User: Which surface does my 87-residue minibinder cover on this acyl-CoA transferase from Pseudomonadota?

Target: MTTPRETILAALHARLSALPATALRGEVLPERVPAEGLLILRDGEPGEPEVTLSPLRYHYQHRAEIEAVVQGADRDAAFDTLTASIGAALSADRTLGGLCDWVKAEAPRPVDLPIDGAASLKAAVIPVVLHYSTSAVDVPT

Starting binder: SIEELKDEFERQFAILIRAFKHYKETGDPAGFERQKDELINFAKENLSLEQIREWMKEMLEVAKERLTDEEYKEVVKILKEELKKLA

Predicted structure:
């Protein structure tokens, strides 16, 4: 049985895969950044749930991350375009087709990349908060 | 910070809507009433009325995707009455 966590993360990855950039999940950063840009979904953690009764539910604010990387002379414009497309995709479907209660991307955070040629890259981490609940506690396996 | 307050508001609001759906499905309002009181108390202690109106409007637009038209109208009415008590 697929957990709600996995179902929701797979749906998020699918939405990113519909964008023009290459979208990976959980992969190491490749040595070459694709010309169209690169997104890597990091699953992140469900965190501590809030528990409510009548009925018993476990409510998570699951923090995932999207690593976004662009390259080239026009990387500032490419980055702006890529992050705008992420924001538009999530705003158009704020519940991932009804799979979660609410999805929200936060402002990009710049990062340095540990690869050759990083000076021609622009990279950031975009936190994504997934709100969902379960009837059972989400435990790591 | 204001970002931490918004995160908490969003967390409580998501729980509120799920409790409302439970109430409409079963007829038992207890969880919804408790969560409503918690959200209103949090908002009253931490936010301006303008922030409450703005954030509640945003979250209700999302909630509309999870509710029937009649459920949406009902929860909007309930929350508007709570805001009137704060004014």
């Amino acid at each position: 049985m697929t957990t709600p966590r996995e179902t929701i993360l797979a749906a998020l990855h699918a939405r990113l895969s519909a964008l023009p950039a290459t979208a990976l999940r959980g992969e190491v950063l490749p040595e070459r950044v694709p010309a169209e840009g690169l997104l890597i979904l990091r699953d992140g953690e469900p965190g501590e749930p809030e528990v409510t009764l009548s009925p018993l539910r476990y409510h998570y604010q699951h923090r995932a991350e999207i690593e976004a990387v662009v390259q080239g002379a026009d990387r500032d414009a490419a980055f702006d375009t890529l992050t705008a497309s992420i924001g538009a995709a999530l705003s158009a479907d704020r519940t991932l087709g009804g799979l979660c209660d609410w999805v929200k991307a936060e402002a990009p955070r710049p990062v340095d990349l540990p690869i050759d040629g990083a000076a021609s890259l622009k990279a950031a981490v975009i936190p994504v908060v997934l709100h969902y609940s379960t009837s059972a506690v989400d435990v790591p396996t | 910070s204001i970002e931490e307050l918004k995160d908490e508001f969003e967390r409580q609001f998501a729980i509120l809507i799920r409790a409302f759906k439970h109430y409409k499905e079963t007829g038992d309002p207890a969880g919804f009433e408790r969560q409503k009181d918690e959200l209103i108390n949090f908002a009253k202690e931490n936010l301006s009325l303008e922030q409450i109106r703005e954030w509640m409007k945003e979250m209700l637009e999302v909630a509309k995707e999870r509710l029937t038209d009649e459920e949406y109208k009902e929860v909007v009415k309930i929350l508007k009455e709570e805001l009137k008590k704060l004014a």

Advisor: The site in question spans several strands and their neighboring loops, though the starting design has no reliable placement. All structures and binding effects here are computed, not measured. Each candidate is compared with the baseline, the best design so far.

User: What do I2E and A19M do in helix 1, with no starting contacts to go on?

Advisor: This candidate ranks higher and becomes the baseline. Met19 rests against the target's Thr52 and Pro55, while Glu2 finds no lasting partner. The longer nonpolar side chain may help seat the helix, but neither change is tested alone.

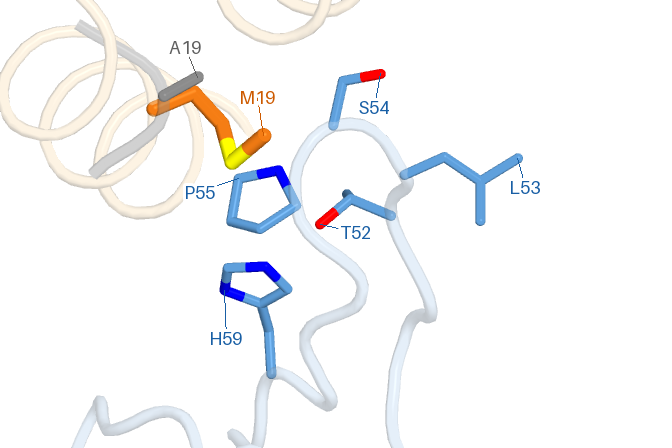
A19M near Thr52 and Pro55, with the old side chain gray, the new one orange and target residues blue. Dashes in these pictures mark polar contacts in a single prediction; the text counts only contacts that most of the models share.

User: In helix 3, Arg66 touches target Thr95 and forms a salt bridge with Asp101. What about R66M?

Advisor: Computed binding goes down sharply, and the binder has no reliable placement. Methionine is long but uncharged, so losing the salt bridge is the likely cause.

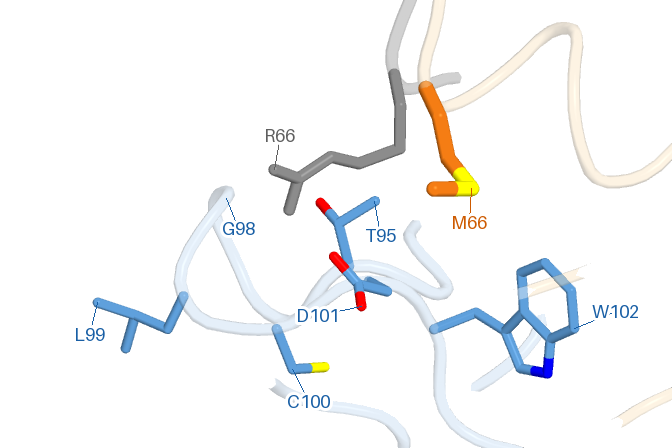
R66M near target Thr95, Asp101 and Trp102.

User: And I15N, where isoleucine lies against the target's Glu50 and His59?

Advisor: It is a poorer predicted binder. The binder shifts, Asn15 meets target Gln61, and salt bridges from binder Arg11 and Arg18 disappear. Isoleucine's nonpolar bulk probably keeps helix 1 in register.

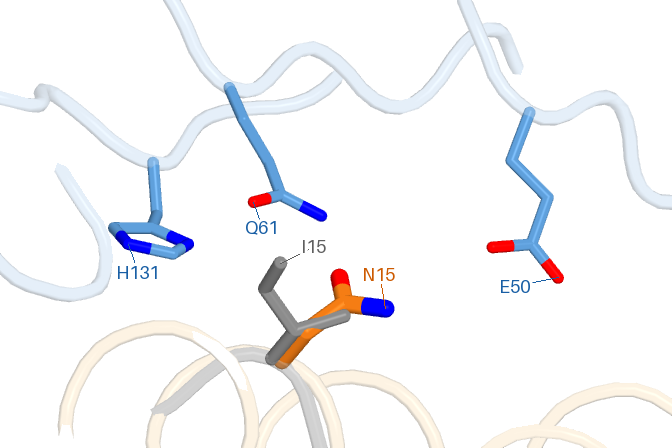
I15N near target Glu50 and Gln61, with the old binder overlaid on the new pose.

User: Consider H22N, E65R and R66A. His22 touches target Pro55, Glu65 pairs with target Arg94, and Arg66 with target Asp101.

Advisor: Predicted affinity decreases. Asn22 still touches Pro55 and Arg65 hydrogen-bonds to the target backbone at Ala92, but Ala66 only grazes target Thr95. The two lost salt bridges plausibly share the blame.

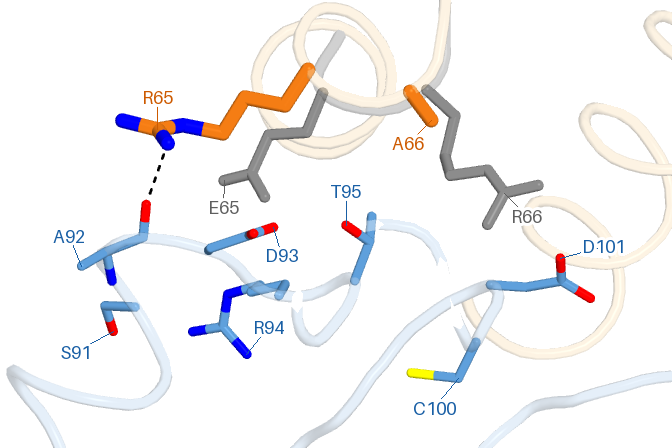
E65R and R66A near target Ala92, Arg94 and Asp101.

User: Ala14 contacts target His131. How does A14I fare?

Advisor: The change is computed to be favorable and is kept. Ile14 reaches the target's Asp101 and Trp102 as well as His131, apparently filling space beside the rings that a methyl group leaves empty.

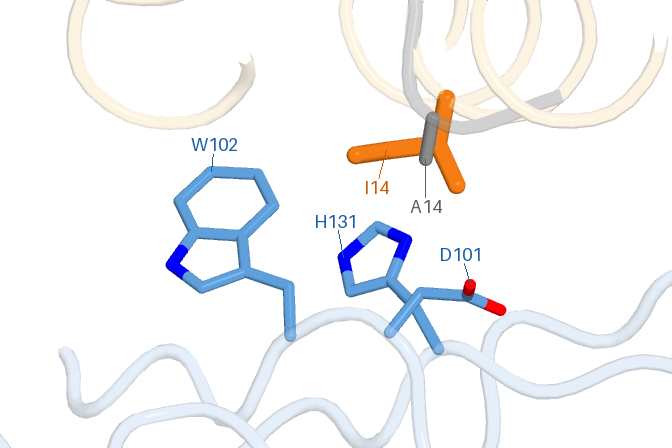
A14I near target Asp101, Trp102 and His131.

User: What about Q12K? The binder's Gln12 has no stable contact.

Advisor: Computed binding goes up, so Lys12 joins the baseline. It forms a salt bridge with target Glu50, and binder Glu38 no longer sits close to that acid. Better charge matching is the likely reason.

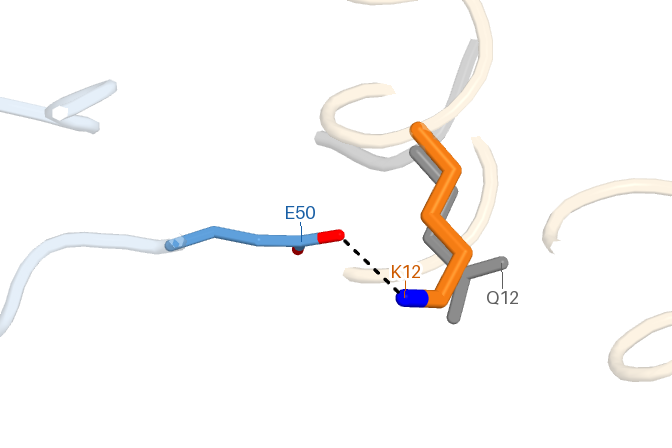
Q12K near target Glu50.

User: Suppose E3R, R11K and K12Q come together. Glu3 has no regular partner, while Arg11 and Lys12 both pair with target Glu50.

Advisor: The rank is about the same, and the baseline stays. Lys11 keeps a salt bridge to Glu50, and Gln12 hydrogen-bonds to it. Arg3 pairs with the target's Glu106 but approaches its Arg63 and Arg109, so gains and losses may cancel.

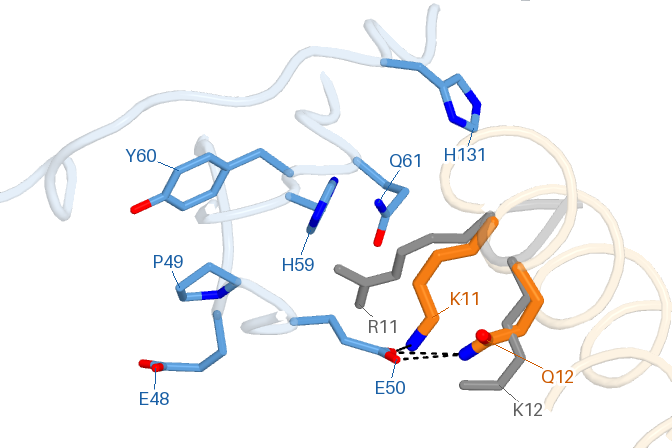
R11K and K12Q near target Glu50 and Gln61.

User: Arg11 also touches the target's Gln61 and Glu48 backbone. What does R11H do?

Advisor: Predicted affinity is essentially unchanged, so arginine stays. His11 lies against target His59, Tyr60 and Gln61, hydrogen-bonding to Gln61 and the His59 backbone. These contacts may make up for the lost salt bridge.

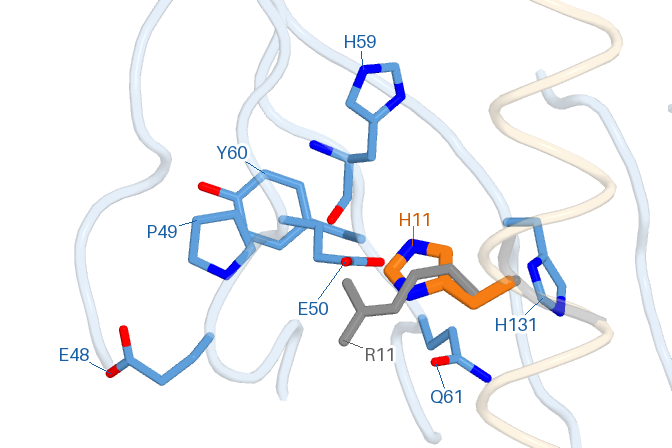
R11H near target Glu50, His59, Tyr60 and Gln61.

User: And V62L in helix 3, where valine leans on target Trp102?

Advisor: Computed binding holds level, and the change is not kept. Leucine meets the same ring, suggesting that either nonpolar side chain serves.

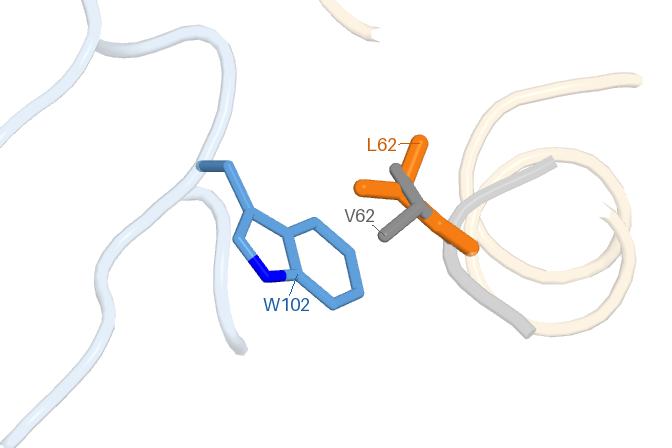
V62L near target Trp102.

User: How about M19L, G31A and R66K? Met19 touches target Thr52 and Pro55, Gly31 in helix 2 shares a backbone hydrogen bond with target Ser54, and Arg66 engages target Asp101 and Trp102.

Advisor: This candidate ranks far lower. None of the new residues holds a contact, even though lysine retains the positive charge. Arginine's reach may matter, but the three effects cannot be separated.

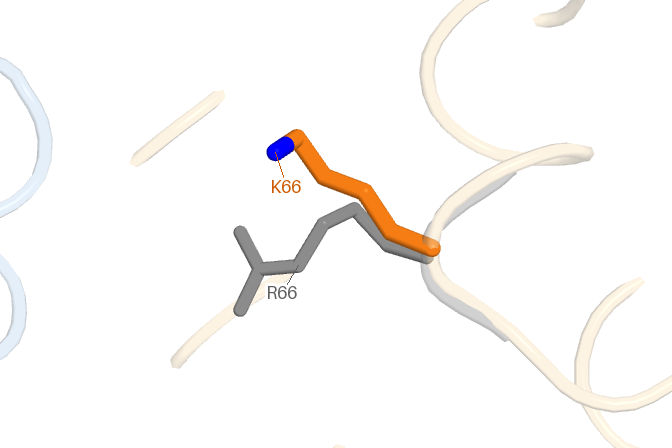
R66K, with the old binder overlaid on the new pose and no target residue near enough to draw.

User: What if I14A and M19A restore both alanines? Ile14 currently touches target Trp102 and His131, and Met19 target Thr52 and Pro55.

Advisor: The result is a much poorer predicted binder. Ala14 only brushes the target, and Ala19 has no stable contact. Helix 1 probably suffers from losing nonpolar packing at two places at once.

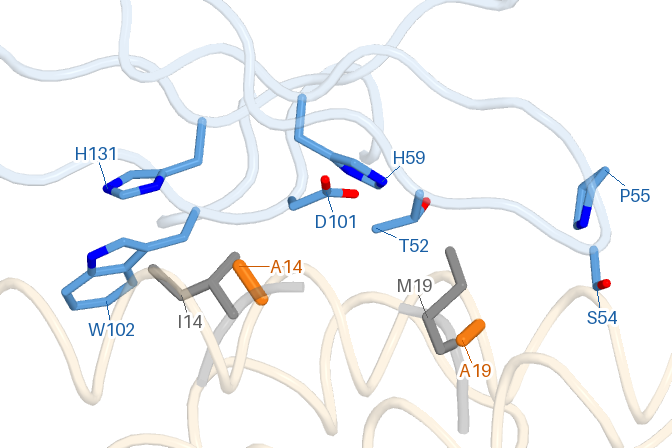
I14A and M19A near target Thr52, Pro55, Trp102 and His131.

User: What does R66M do on this baseline, where Arg66 touches target Trp102 and holds Asp101 by both side chain and backbone?

Advisor: It is computed to be unfavorable, though less severely than before. Met66 still touches Asp101, without the salt bridge or hydrogen bond. Ile14 and Lys12, added to the binder since then, may cushion the loss.

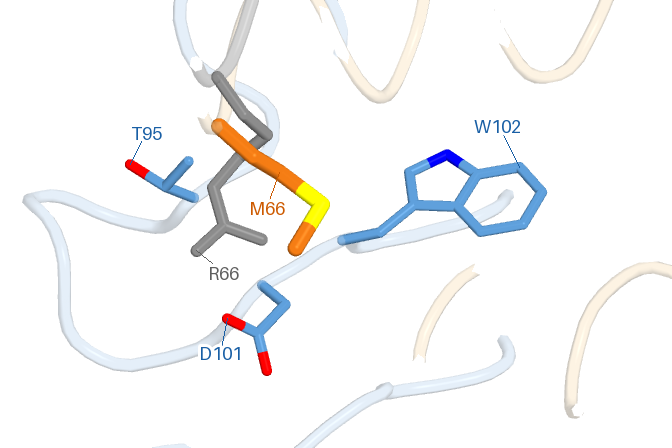
R66M beside target Thr95, Asp101 and Trp102.

User: Take H22D, E38K and Q51D, one in each helix. His22 touches target Pro55, while Glu38 and Gln51 lack lasting contacts.

Advisor: Predicted affinity increases, and all three enter the baseline. Asp22 keeps the Pro55 contact and adds a salt bridge to target Arg57. Lys38 pairs with target Glu50 in place of binder Lys12, while Asp51 has no partner. The new charge pairs are plausible contributors, though neither is isolated.

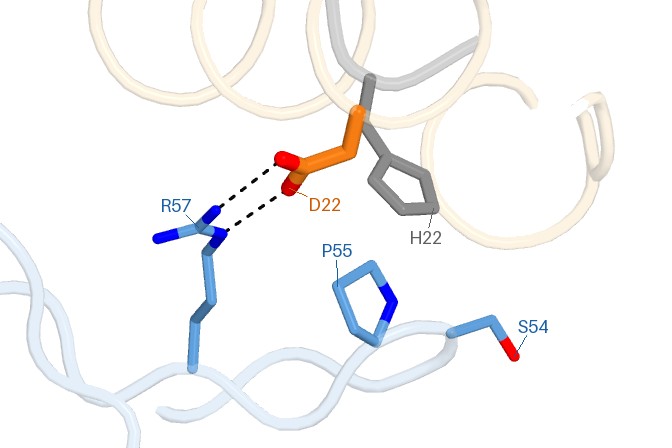
H22D near target Ser54, Pro55 and Arg57.

User: What of R11N, M19H and E65Y? Arg11 pairs with target Glu50, Met19 touches target Thr52, and Glu65 contacts target Arg94 and Trp102.

Advisor: Computed binding goes down. Asn11 hydrogen-bonds to Glu50, and His19 to Thr52 and the target's Ser54 backbone. Tyr65 keeps Trp102 but loses Arg94. The new hydrogen bonds seem not to repay the lost contacts.

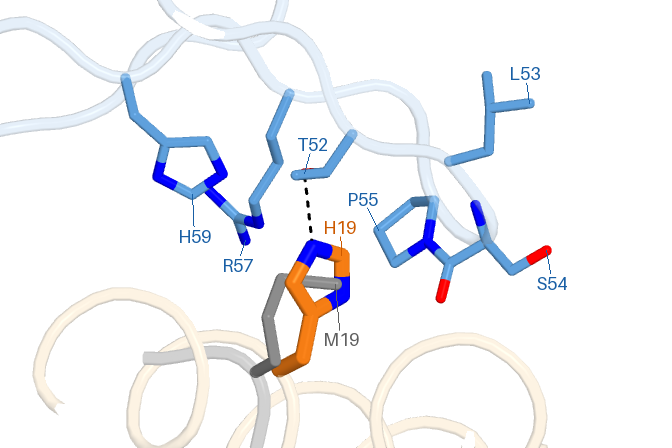
M19H near target Thr52, Ser54 and Pro55.

User: And I14A alone, replacing the isoleucine that sits against target Trp102 and His131?

Advisor: That candidate ranks lower. Ala14 hardly reaches His131, and the binder's Glu61 and Glu65 also lose touch with Trp102. This mirrors A14I and supports a role for bulk here.

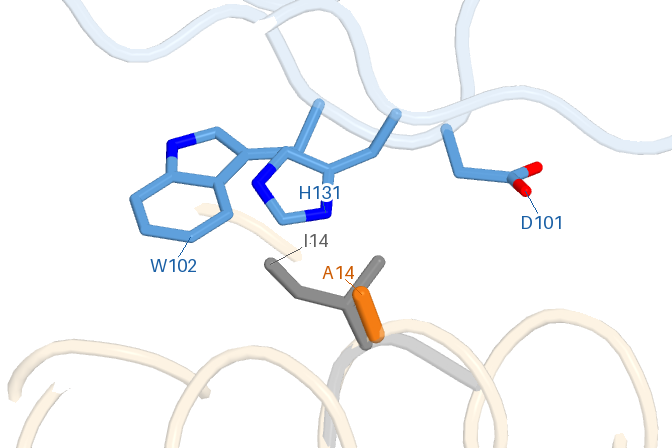
I14A near target Asp101, Trp102 and His131.

User: What happens with D7Y, R18E and Q35H? Asp7 grazes target Lys104, and Gln35 target Glu50 and Thr52. Arg18 lies against the target's Arg57 and His59 and pairs with its Asp101.

Advisor: Predicted affinity decreases greatly, with no dependable placement left. Glu18 would face Asp101 with a like charge, a likely cause, although the other changes may contribute.

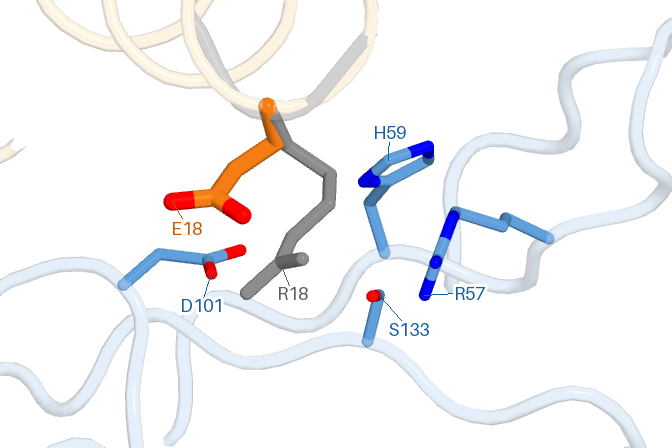
R18E near target Arg57, His59 and Asp101, with the variant overlaid on the earlier pose.

User: Which design is best overall?

Advisor: The one carrying I2E, Q12K, A14I, A19M, H22D, E38K and Q51D. It is a far better predicted binder than the start, with a confidently modelled interface.

Its sequence: SEEELKDEFERKFIILIRMFKDYKETGDPAGFERQKDKLINFAKENLSLEDIREWMKEMLEVAKERLTDEEYKEVVKILKEELKKLA

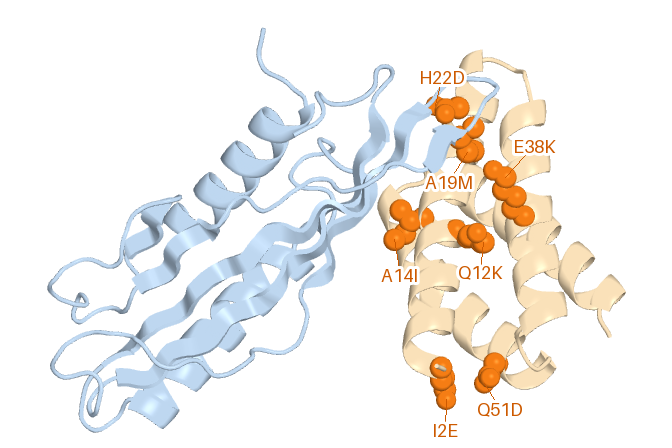
The final complex, with the target pale blue, the binder pale orange and side chains that differ from the start as orange spheres.

User: So what does this target want from a binder?

Advisor: The predictions favor a nonpolar strip on helix 1: Ile14 against the target's Trp102 and His131, Ile15 against its Glu50 and His59, and Met19 against its Thr52. Single changes support the first two, while Met19 is only tested in combination. On helix 3, valine or leucine at position 62 also meets Trp102.

Around that strip, they favor complementary charges. Binder Arg18 and Arg66 pair with target Asp101, binder Arg11 and Lys38 with target Glu50, and binder Asp22 with target Arg57. Binder Glu65 adds a hydrogen bond to the target's Arg94 backbone. Arg66 has the most direct support, whereas position 11 also accepts histidine.

They disfavor shrinking the binder's Ile14, putting a polar asparagine at position 15 or removing the charge at position 66. An acid at position 18 is probably best avoided too.